The target, a glycosyltransferase 28 domain-containing protein from Bacillaceae: MIFVTLGTQKFPFDRLLIELDRLIENEFLTDEIVAQRGYSTYTPKNYQSFDFLSSREIAKYFRKASLIVTHAGTSSIMEGIENKKKVIVVPRQKKYGEHVDNHQLDITSVFVKHNFVAAVHDMNELGVTIQTIGEKVFEAYPFGSRMLVDSVSGYLSELAEERRRVR

The starting design, a 73-residue minibinder: MTSLERALRGFRRLVRRVGRMPGVPNDPVIIELWWVGDELHQYIDGDDPAEELRAAAREILRVVDELIEEVAQ

The site on the target was mostly helical. It included a polar patch at Thr74 and Ser75, a stretch from His103 to His114, loop residues Phe116 and Tyr141 to Phe143, and a largely hydrophobic helix from Met147 to Arg163. The binder met it with three helices, the second making the broadest contact. Each mutant carried one change to the working design, the best sequence up to that point. All structures and binding effects here, however believable, were computed rather than measured.

The Phe11 to Pro mutant was compared with the working design, and its predicted binding was worse. From the binder's first helix, Phe11 had rested against the target's Leu148 and Val152, whereas proline reached only Leu148. The binder's Leu14, Val15 and Val18 also lost contacts, suggesting that proline disturbed the helix besides removing a large hydrophobic ring.

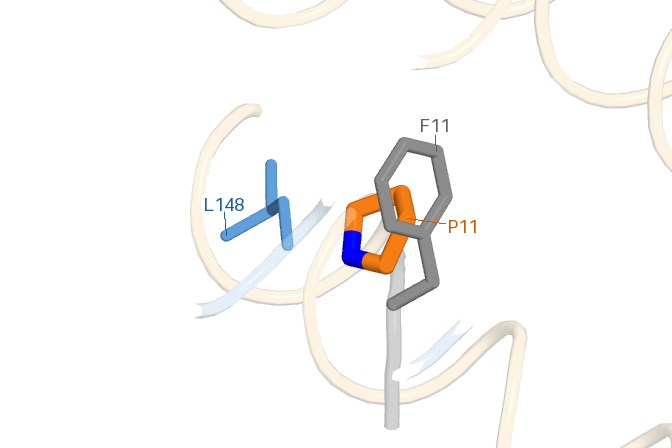
Phe11 to Pro near the target's Leu148, with the old binder laid onto the new pose, the old side chain gray, the new one orange and target residues blue. Only one of the repeated predictions is pictured each time, with dashes for its possible hydrogen bonds; some don't hold up in repeat predictions, and the text doesn't count them.

Asp38 to Lys was modelled as probably a far worse binder. Asp38, in the second helix, had hydrogen-bonded to the target's backbone at Thr74 and Ser75, and to the Ser75 side chain. The mutant could not be placed reliably on the target. A carboxylate accepts hydrogen bonds from backbone amides and hydroxyls, a role the long, positive lysine presumably could not fill.

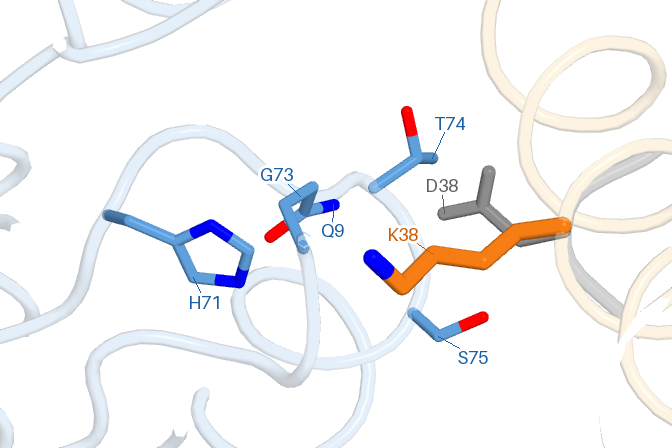
Asp38 to Lys, laid onto the earlier design's pose, with the target's Gln9, His71, Gly73, Thr74 and Ser75.

The predicted effect of Ala57 to Tyr on affinity was detrimental. This third-helix alanine had only grazed the target's Leu156. Tyrosine packed against that leucine, as did the binder's Leu40, but the binder's Ile60 lost the target's Val152. The ring may have been too bulky to fit without displacing its neighbors.

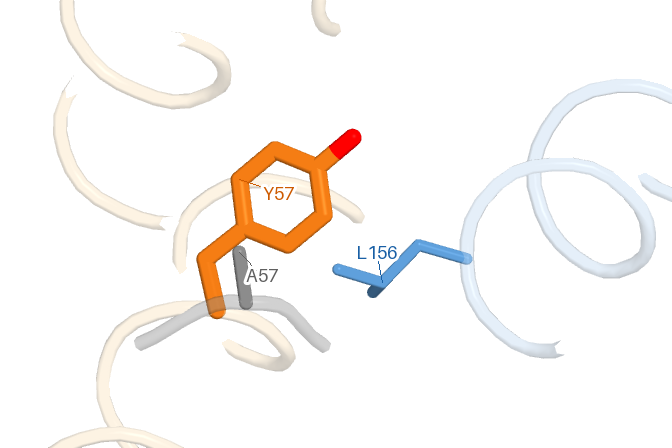
Ala57 to Tyr beside the target's Leu156.

Set against the working design, Val36 to Met was predicted to bind less well. From the second helix, both side chains touched the target's Leu148, Val149 and Val152. However, the binder's Val15 lost the target's Leu148, and its Val18 and Val24 lost the target's Phe143. The longer methionine perhaps pushed that part of the binder away.

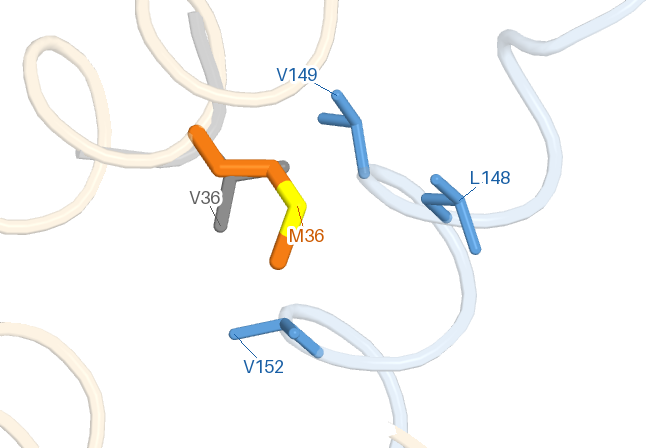
Val36 to Met with the target's Leu148, Val149 and Val152.

Leu40 to Ser came out of the computation as probably a much poorer binder. Leu40 had lain against the target's Val152, and with serine no dependable binding arrangement emerged. A small polar group likely left a hole in the hydrophobic interface, and may also have loosened the binder's own core.

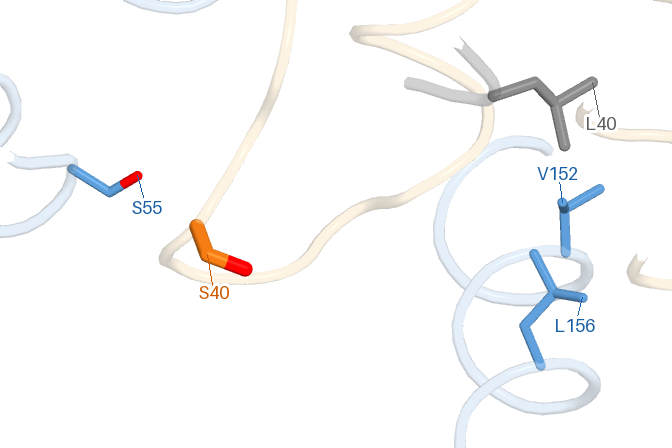
Leu40 to Ser, laid onto the earlier design's pose, with the target's Ser55, Val152 and Leu156.

For Val15 to Glu, the expected effect on affinity was unfavorable. Valine had touched the target's Leu148, but glutamate found no lasting partner. Along the same first helix, Ala7, Leu14 and Val18 lost contacts too. A charge was probably ill suited to this oily surface.

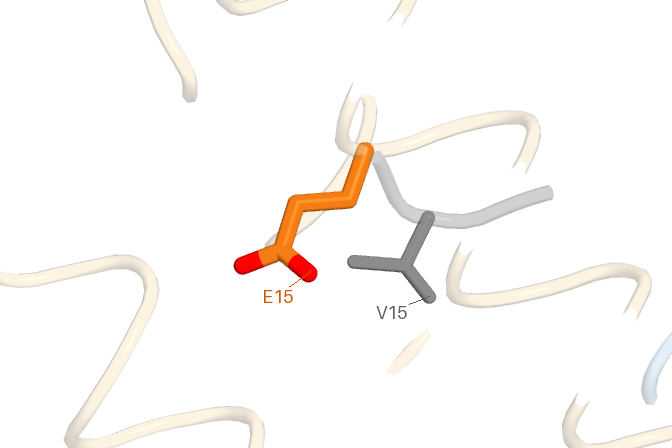
Val15 to Glu, with the old binder laid onto the new pose and no target residue near enough to draw.

The Trp34 to Ser mutant was judged weaker than the working design in predicted binding. The second-helix tryptophan had spanned the target's Thr74, Ile107 and Val110, while serine kept only Thr74. The binder's Pro28 also lost its backbone hydrogen bond to the target's Tyr141. Serine was apparently too small to cover the hydrophobic patch.

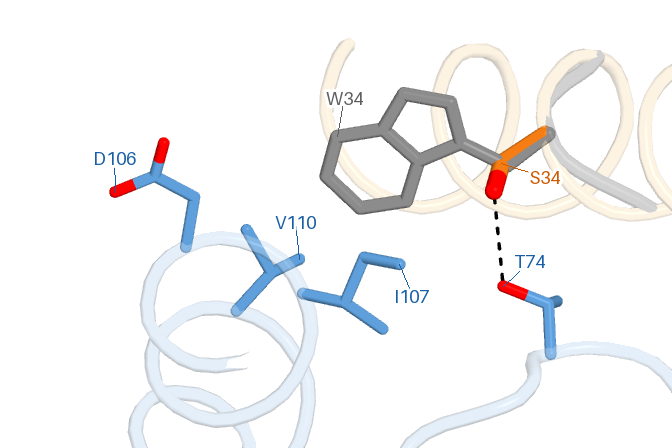
Trp34 to Ser with the target's Thr74, Asp106, Ile107 and Val110.

Val18 to Arg was modelled as probably a neutral change. Valine, in the first helix, had packed against the target's Phe143, while arginine merely brushed Phe143, Ser145 and Leu148. The binder's Glu32 lost its hydrogen bond to the target's Tyr141, with no evident cost. Position 18 may have been peripheral enough for the charge to reach water.

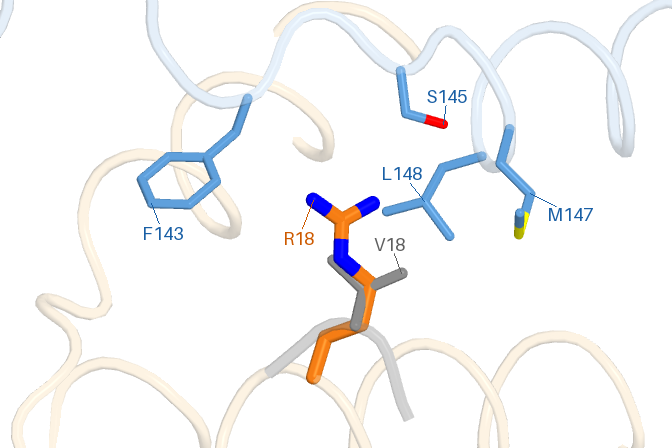
Val18 to Arg with the target's Phe143, Ser145, Met147 and Leu148.

The computed effect of Ala56 to Gly on affinity was harmful. Alanine had lightly touched the target's Leu156 and Leu159. Glycine made no stable contact, and the binder's Ile60 lost Leu156 as well. The missing methyl group and glycine's tendency to weaken helices could both have contributed.

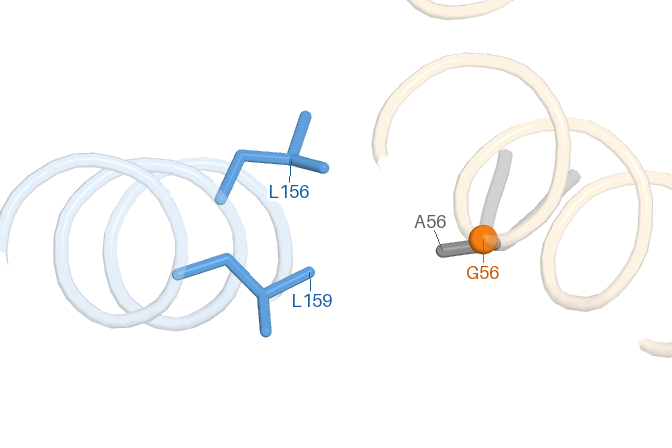
Ala56 to Gly near the target's Leu156 and Leu159.

The Val71 to Ile mutant was predicted to bind about as well as the working design, which was kept. Near the end of the third helix, neither residue made lasting contact with the target, so the extra carbon presumably had little to influence.

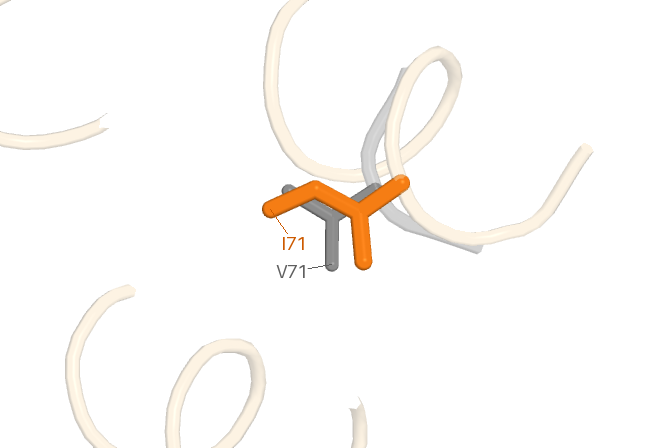
Val71 to Ile, with no target residue near enough to draw.

Leu33 to Met was computed to be probably a poorer binder. The second-helix leucine had sat against the target's Leu148, which methionine scarcely reached. Although the two are similar in size, the branched leucine seemed to fit this spot more snugly.

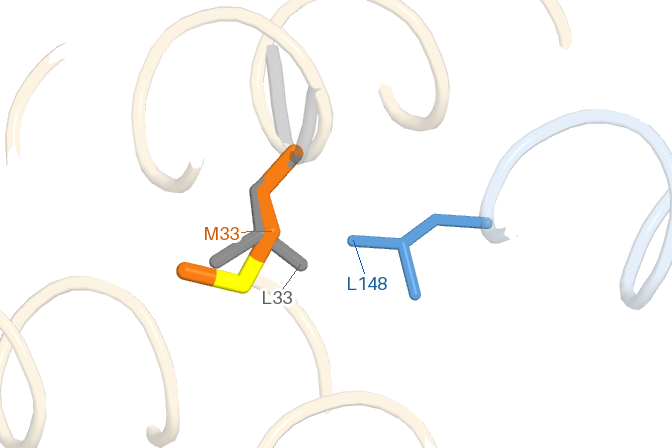
Leu33 to Met beside the target's Leu148.

The predicted effect of Pro28 to His on affinity was beneficial, and this mutant became the working design. Early in the second helix, proline had touched the target's Pro142 and Phe143, with a backbone hydrogen bond to Tyr141. Histidine kept Pro142, gave up the other contacts and reached the target's Phe116, while the binder's Met21 picked up Phe143. Extending toward Phe116 plausibly outweighed the lost hydrogen bond.

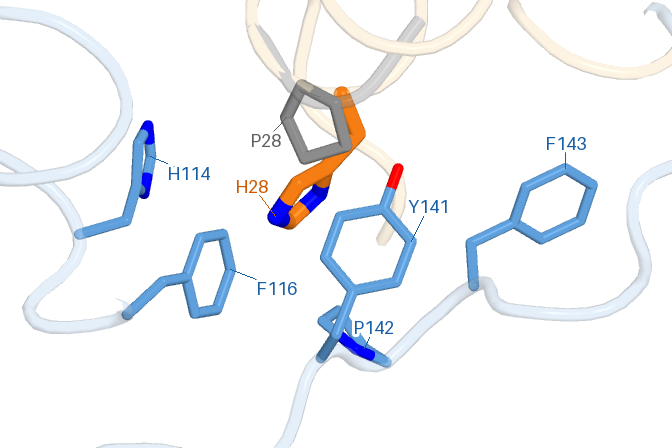
Pro28 to His with the target's His114, Phe116, Tyr141, Pro142 and Phe143.

Against this new working design, Ala72 to Ser was judged equivalent in predicted binding and was not kept. Neither residue engaged the target from the tip of the third helix. The binder's His28 traded the target's Phe116 for Phe143, a distant shift with no clear link to the change.

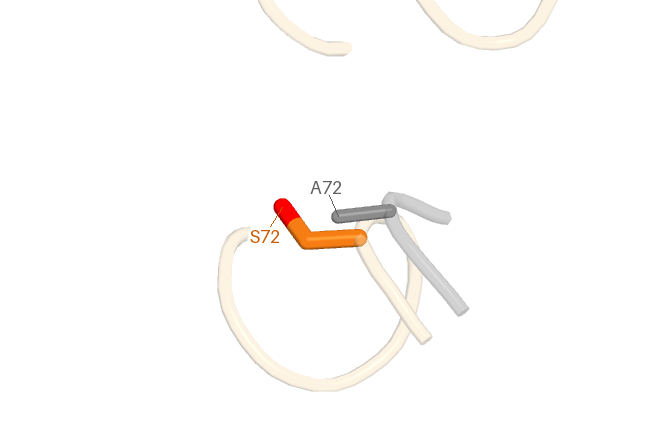
Ala72 to Ser, with no target residue near enough to draw.

Leu14 to Arg probably made no difference to binding, according to the prediction, and was set aside. The first-helix leucine had touched the target's Met147 and Leu148, and arginine touched Leu148 and Ser151. The binder's Val18 and Met21 lost the target's Phe143. Arginine's long carbon stem may have stood in for leucine while its charge stayed exposed.

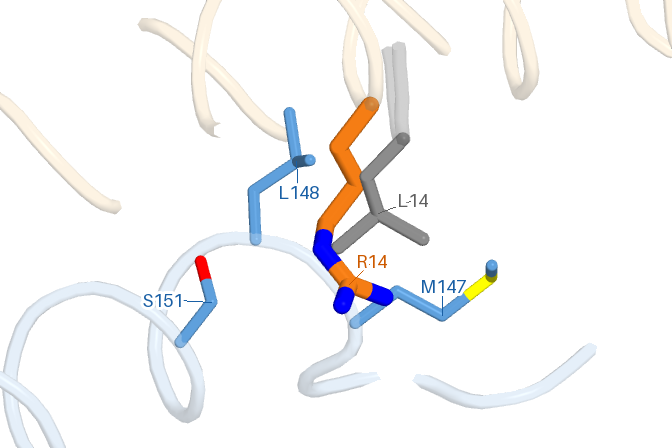
Leu14 to Arg with the target's Met147, Leu148 and Ser151.

No effect on affinity was expected from Glu52 to Asp, and glutamate stayed. In the working design, this third-helix residue had touched the target's Leu159 and formed a salt bridge with its Arg163. The shorter aspartate lost Leu159 but kept the bridge and packed against Arg163, suggesting that either acid would serve.

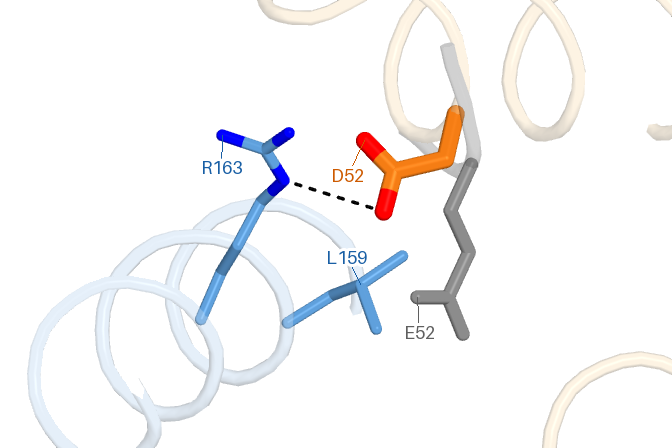
Glu52 to Asp with the target's Leu159 and Arg163.

The His28 to Leu mutant was predicted to bind better than the working design, and replaced it. Histidine had touched the target's Phe116 and Pro142, and leucine held both while adding Phe143. A nonpolar side chain with more reach than proline probably suited these rings best. The binder's Gln42 also gained a hydrogen bond to the target's Ser75, but that bond had appeared in weaker mutants too and was an unlikely explanation.

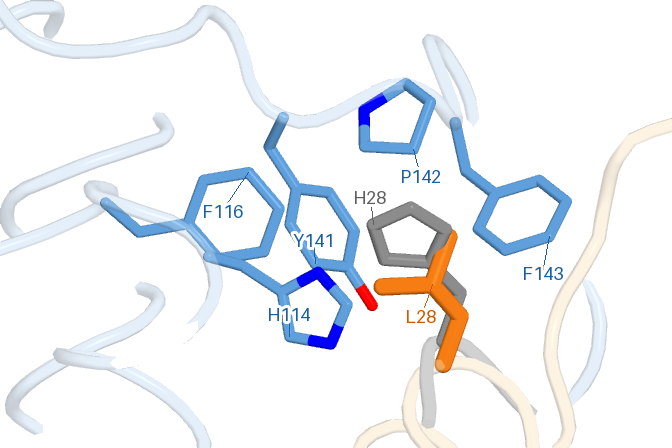
His28 to Leu with the target's His114, Phe116, Tyr141, Pro142 and Phe143.

The best design overall differed from the start only by Pro28 to Leu, reached by way of histidine. Its modelled interface was confident, and its predicted binding was far better than that of the starting design.

Its sequence: MTSLERALRGFRRLVRRVGRMPGVPNDLVIIELWWVGDELHQYIDGDDPAEELRAAAREILRVVDELIEEVAQ

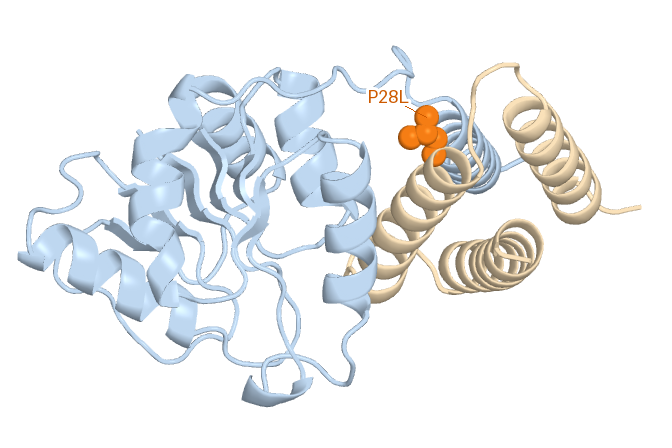
The whole final complex, with the target pale blue, the binder pale orange and the side chain that differs from the start as orange spheres.

For this target, the predictions favored a close-fitting hydrophobic face with a polar anchor. The binder's Asp38 supplied the anchor at the target's Thr74 and Ser75. The binder's Phe11, Val15, Leu33, Val36 and Leu40 covered the target's Leu148 and Val152, its Trp34 covered Ile107 and Val110, and its Leu28 fitted among Phe116, Pro142 and Phe143. Alanine was preferred at binder positions 56 and 57, facing the target's Leu156. The binder's Asp27, Ile31, Trp35 and Ile60 also made extensive contacts, but were never varied.

The predictions were tolerant of arginine at binder positions 14 and 18, either acid at 52, and conservative changes at 71 and 72. They argued most strongly against a positive charge at 38 or a small polar residue at 40. They also disfavored proline at 11, glycine at 56, an acid at 15, a small side chain at 34, a bulky one at 57, and methionine in place of the branched residues at 33 and 36.